Student: The target is large ribosomal subunit protein uL5: MGGLKEKYVKEAVPRLKEAYGYANVMEIPRLTKVVLNVGVGKEASSNPKAVETAQADLATIAGQHPVVTRSKHSIANFKLRAGMPVGLKVTLRGQRMYNFLDKLISVVLPRLRDFQGVPADAFDGRGSYALGLKEQTVFPEIDFSKVDKMRGLEICIVTSAKTDAESRTLLEGIGMPFAKE

The starting minibinder is: GNEEVEVTSKKGTKFEVDVQGDEVFLDIIGKGGTFPFDNNKNEKLKDIKERLLELVEEFVKTGDDEKLVKELEKIREELEPLMEEYYESELQ

Tutor: All structures and binding changes here are computed predictions, not experimental observations.

Student: The first design has G32Q and L91Y. Binder loop residue G32 makes a backbone hydrogen bond to target R30, and L91, in helix 2, rests on target V25. Does it gain or lose affinity?

Tutor: Neither; predicted affinity is about unchanged, so the start remains our template, the best design so far. Q32 keeps the backbone bond, and Y91 reaches target Y8, V9, V13, V25 and I28, hydrogen-bonding to Y8. Broader contact brings no evident benefit.

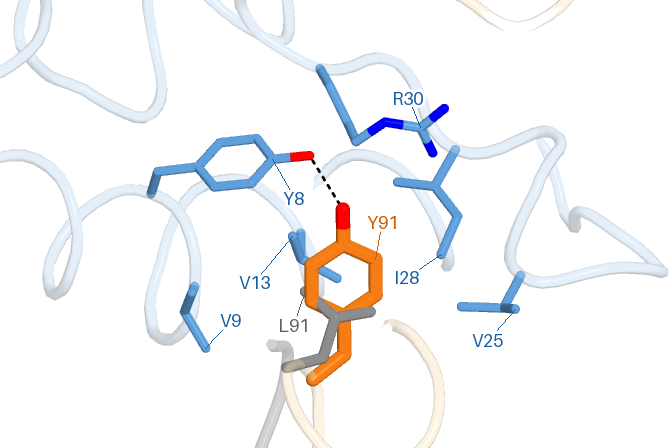
L91Y is shown with the old side chain gray, the new one orange, and target Y8, V9, V13, V25, I28 and R30 blue. Dashes in these pictures mark polar contacts in a single prediction; the description keeps to bonds found in a majority of the models.

Student: Binder E16, in strand 2, forms salt bridges with target K33 and R93, while the terminal Q92 grazes target M1. Tighter or looser after E16D and Q92V?

Tutor: Neither, really, in the prediction, so the template stays. D16 keeps both bridges and V92 has no lasting contact, suggesting that a shorter acid suffices at 16.

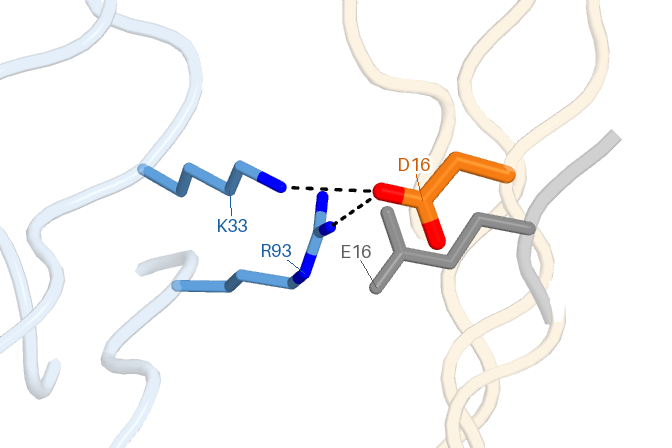
E16D is shown with target K33 and R93.

Student: Binder F25, in strand 3, lies against target R93. Can F25Y out-bind the template?

Tutor: No, it is predicted to tie and isn't kept. Y25 touches target G94 as well as R93, but either ring probably covers the arginine similarly.

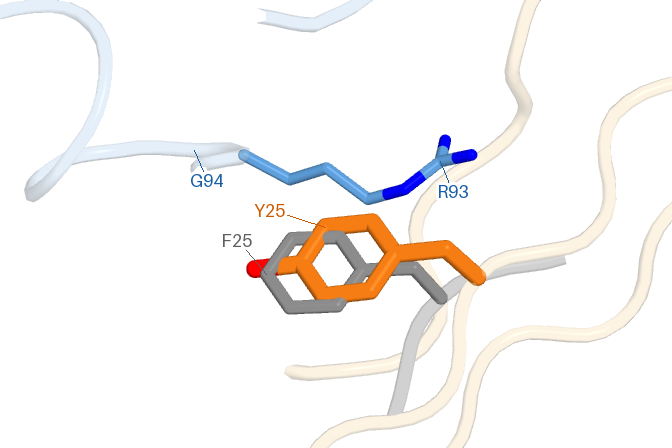
F25Y is shown with target R93 and G94.

Student: Now F25Y comes with E84P, in helix 2, where E84 contacts target M26. How does affinity respond?

Tutor: Predicted affinity increases, and this becomes the template. Y25 contacts target R93 and G94, and P84 still meets M26. The pose shifts, costing binder G32 and T34 their previous hydrogen bonds. Since F25Y alone ties, proline appears decisive, perhaps by reshaping the helix and reseating the binder.

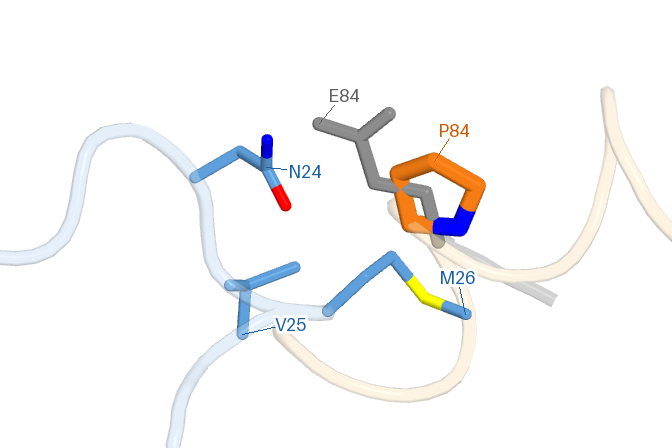
E84P is shown with target N24, V25 and M26.

Student: Binder E16 bridges to target K33 and R93, and L91 now touches target V13 and V25. If built, would a design with E16D and L91I beat the template?

Tutor: Probably not; they're predicted to be even, and the template stands. Both positions keep their partners, as suits edits that preserve charge and hydrophobicity. New salt bridges from binder E4 to target K33 and R93 bring no clear gain.

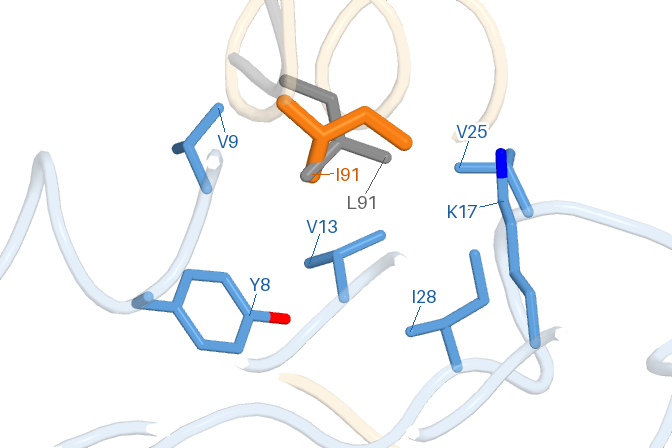
L91I is shown with target Y8, V9, V13, K17, V25 and I28.

Student: Next come E16K, Y25L and L91Y. The old residues meet target K33 and R93, R93 and G94, and V13 and V25, respectively. Is affinity gained or lost?

Tutor: Much is lost, by prediction. No reliable pose emerges, so new contacts are unknown. Lysine facing two positive residues is a plausible cause, as is losing the ring at 25, but neither is isolated.

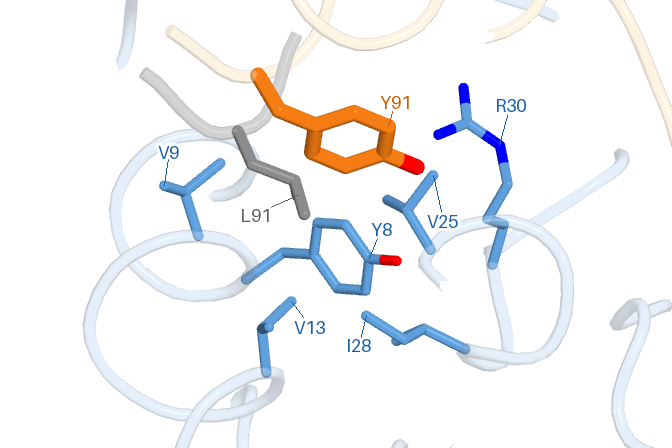
L91Y is shown laid onto the earlier design's pose, with target Y8, V9, V13, V25, I28 and R30.

Student: Binder Q20, in strand 2, hydrogen-bonds to target R96 and the T91 backbone. D27, in strand 3, pairs with target R93. Tighter or looser after Q20E and D27L?

Tutor: Far looser, as modelled. E20 merely rests against target Q64, and L27 against target T32 and K33. Glutamate lacks glutamine's hydrogen-bond donor and leucine has no charge, so either edit could be responsible.

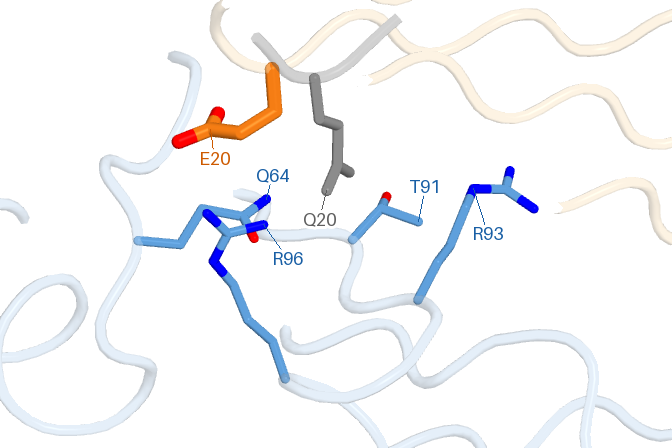
Q20E is shown with target Q64, T91, R93 and R96.

Student: In binder helix 2, M83 and P84 contact target M26, and L91 contacts target V13 and V25. Can M83R, P84E and L91F together out-bind the template?

Tutor: No, the design is predicted to fall short. F91 keeps both valines, but R83 and E84 only brush target M26, and binder E16 loses its bridge to R93. Charged residues may cover that methionine poorly, though the three effects can't be separated.

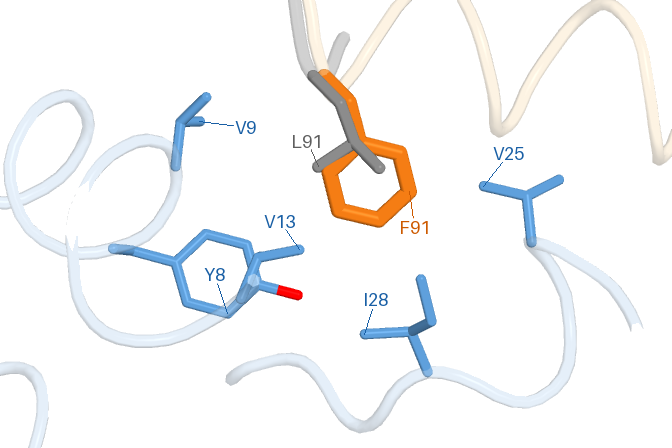
L91F is shown with target Y8, V9, V13, V25 and I28.

Student: Binder E54, in helix 1, has no stable contact with the target. Evaluate the effect of E54K on affinity.

Tutor: Computed affinity increases, and E54K joins the template. K54 has no stable contact either, so the interface doesn't explain the gain. An effect on the binder's own charge balance is conceivable.

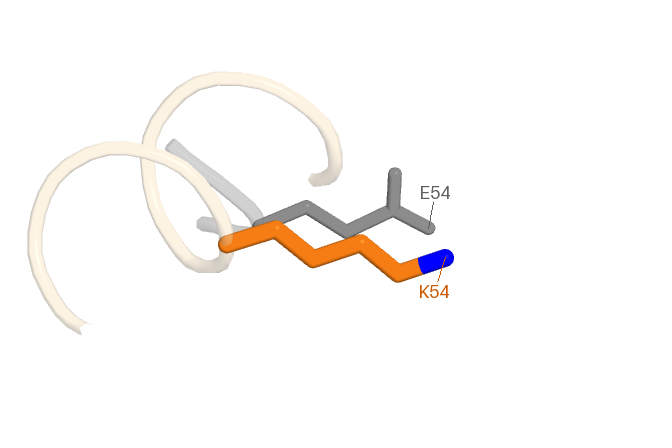
E54K is shown with no target residue near enough to draw.

Student: Binder D27 forms a salt bridge with target R93. Would D27E, if built, beat the template?

Tutor: Probably not; it is expected to fall far short. E27 bridges to both target K33 and R93, and binder G32 regains its bond to R30, while binder T34 leaves target S160. These contacts don't readily explain so large a drop. Perhaps the longer side chain disturbs how the sheet sits.

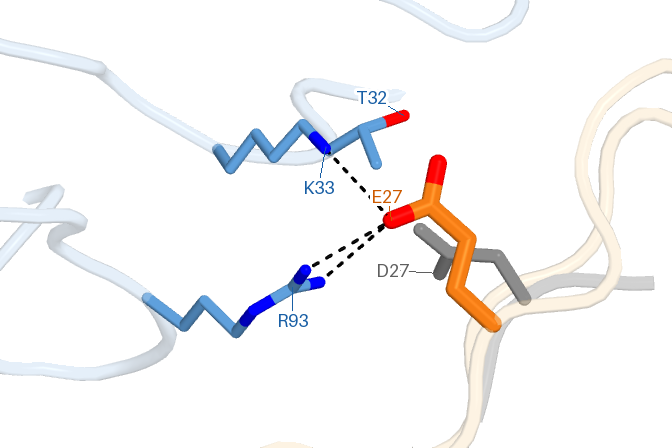
D27E is shown with target T32, K33 and R93.

Student: Binder Y25 lies on target R93 and G94, and E90, in helix 2, pairs with target K5. Do Y25D and E90S gain or lose affinity?

Tutor: They lose heavily in the prediction, leaving no trustworthy pose. Removing both a ring and a salt bridge may cost more than another acid near R93 can repay.

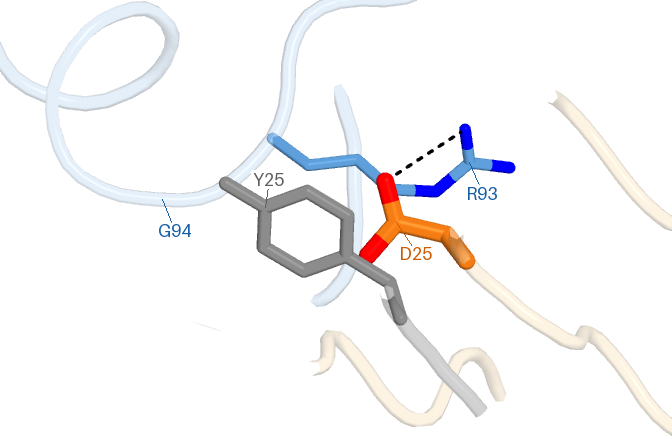
Y25D is shown with target R93 and G94.

Student: Binder D18, in strand 2, and D27 both bridge to target R93, while Q20 bonds to target T91 and R96. Tighter or looser after D18Q, Q20W and D27Y?

Tutor: Predicted binding is much looser. Q18 hydrogen-bonds to target T91 and R93, W20 lies against Q64 and R96, and Y27 touches R93 and bonds to the target's T32 backbone. These neutral contacts apparently can't replace two salt bridges and the bonds from Q20.

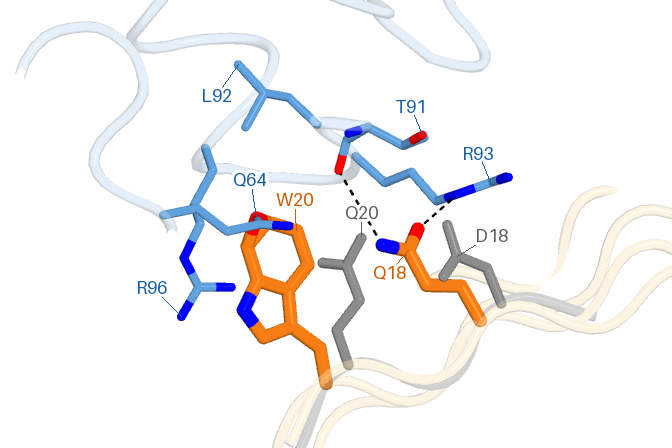
Q20W and D18Q are shown with target Q64, T91, L92, R93 and R96.

Student: Binder Y25 covers target R93 and G94, the G32 backbone now bonds to target K162, and M83 touches target M26. Can Y25W, G32D and M83A out-bind the template?

Tutor: Yes, they are predicted to, making this the new template. W25 lies on R93, D32 keeps the backbone bond, and A83 still reaches M26. Binder Q20 adds a hydrogen bond to target Q64. A broader ring on the arginine or an acid near K162 could help, but no single edit can take the credit.

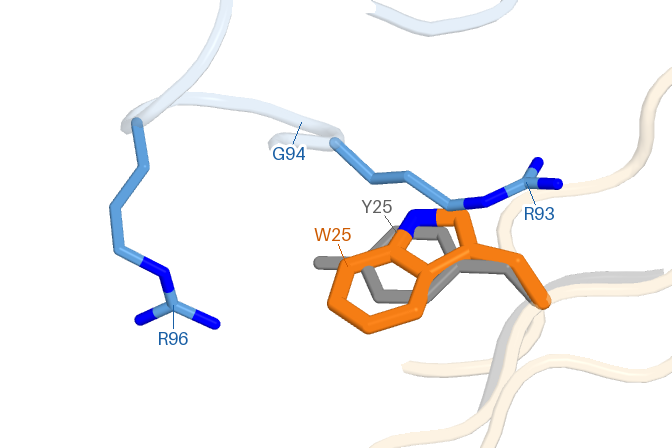
Y25W is shown with target R93, G94 and R96.

Student: Binder P84 sits against target M26, and L91 against target V13 and V25. What do P84V and L91N do to affinity?

Tutor: Modelled affinity decreases sharply. V84 retains M26, but N91 leaves the valines and only skims target K5, Y8 and V9. A polar amide probably suits this hydrophobic patch badly, though losing proline may also matter.

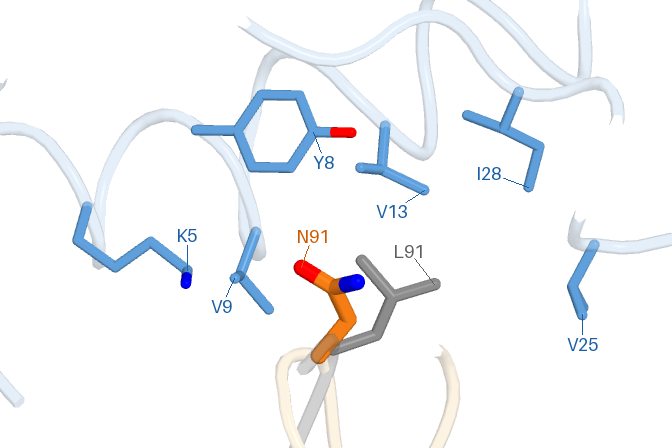
L91N is shown with target K5, Y8, V9, V13, V25 and I28.

Student: Binder E4, in strand 1, bridges to target K89 and hydrogen-bonds to T91, while D18 pairs with target R93. Would a design with E4F and D18N beat the template?

Tutor: Probably not; its predicted binding is far weaker. F4 finds no lasting partner, and N18 hardly reaches target T91 and R93. Both salt bridges vanish, which suggests that charge matters at one or both positions.

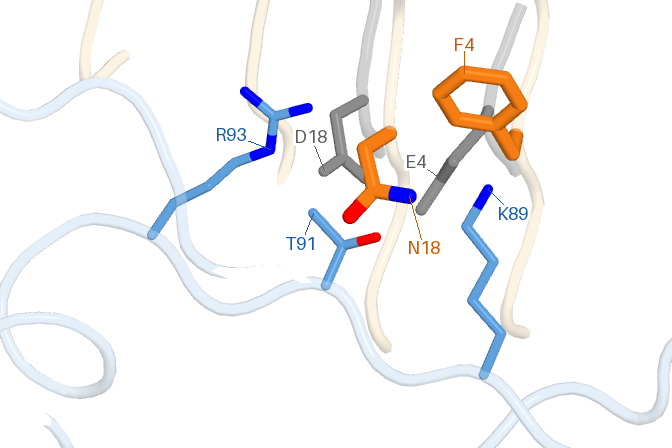
D18N and E4F are shown with target K89, T91 and R93.

Student: Binder Y86, in helix 2, only grazes target R30. Does Y86E gain or lose affinity?

Tutor: It is predicted to lose a great deal. E86 makes no steady contact, and despite some new contacts elsewhere, binder E90 loses target K5 and L91 loses target V25. The tyrosine may help position the helix for its neighbors.

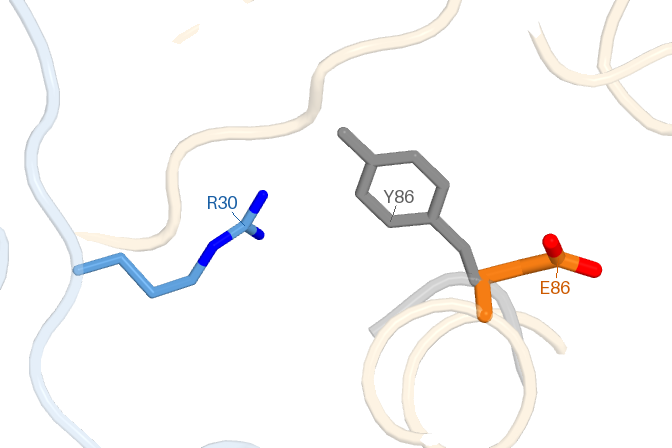
Y86E is shown with target R30.

Student: Which design is best overall?

Tutor: The one carrying F25W, G32D, E54K, M83A and E84P. It is predicted to bind far better than the start, with a confidently modelled interface: GNEEVEVTSKKGTKFEVDVQGDEVWLDIIGKDGTFPFDNNKNEKLKDIKERLLKLVEEFVKTGDDEKLVKELEKIREELEPLAPEYYESELQ

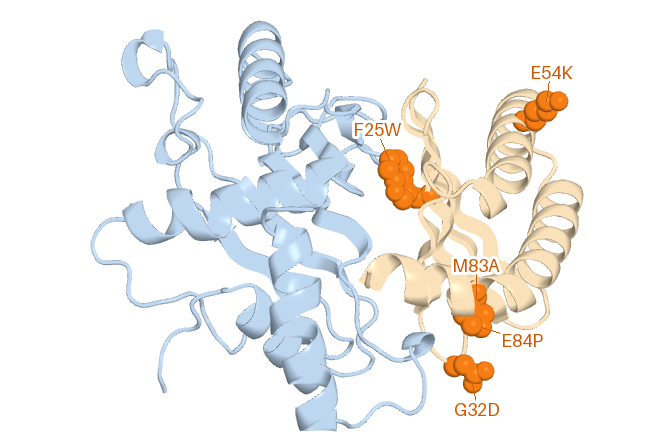
The final complex is shown with the target pale blue, the binder pale orange, and side chains that differ from the start as orange spheres.

Student: So what does this target want from a binder?

Tutor: The predictions favor an acidic sheet facing the target's positive residues: binder E4 at target K89, E16 at K33, D18 and D27 at R93, and E23 at R96. Either acid serves at 16, but 27 prefers aspartate. They also favor an aromatic ring at binder 25 over target R93, and glutamine at 20 to hydrogen-bond with target Q64, T91 and R96.

Along helix 2, they favor mostly nonpolar contact: binder A83 and P84 on target M26, Y87 across target V25, M26 and R30, and a hydrophobic residue such as leucine at 91 on target V13 and V25. Binder E90 adds salt bridges to target K5 and R30. Y86 and K54 are favored in the binder despite little or no direct contact.

They disfavor lengthening binder D27 or putting glutamate at 86. Judging from combined edits, it is also best to avoid neutralizing or reversing the sheet's acids, removing the ring at 25, or placing charged or small polar side chains against the target's hydrophobic patch.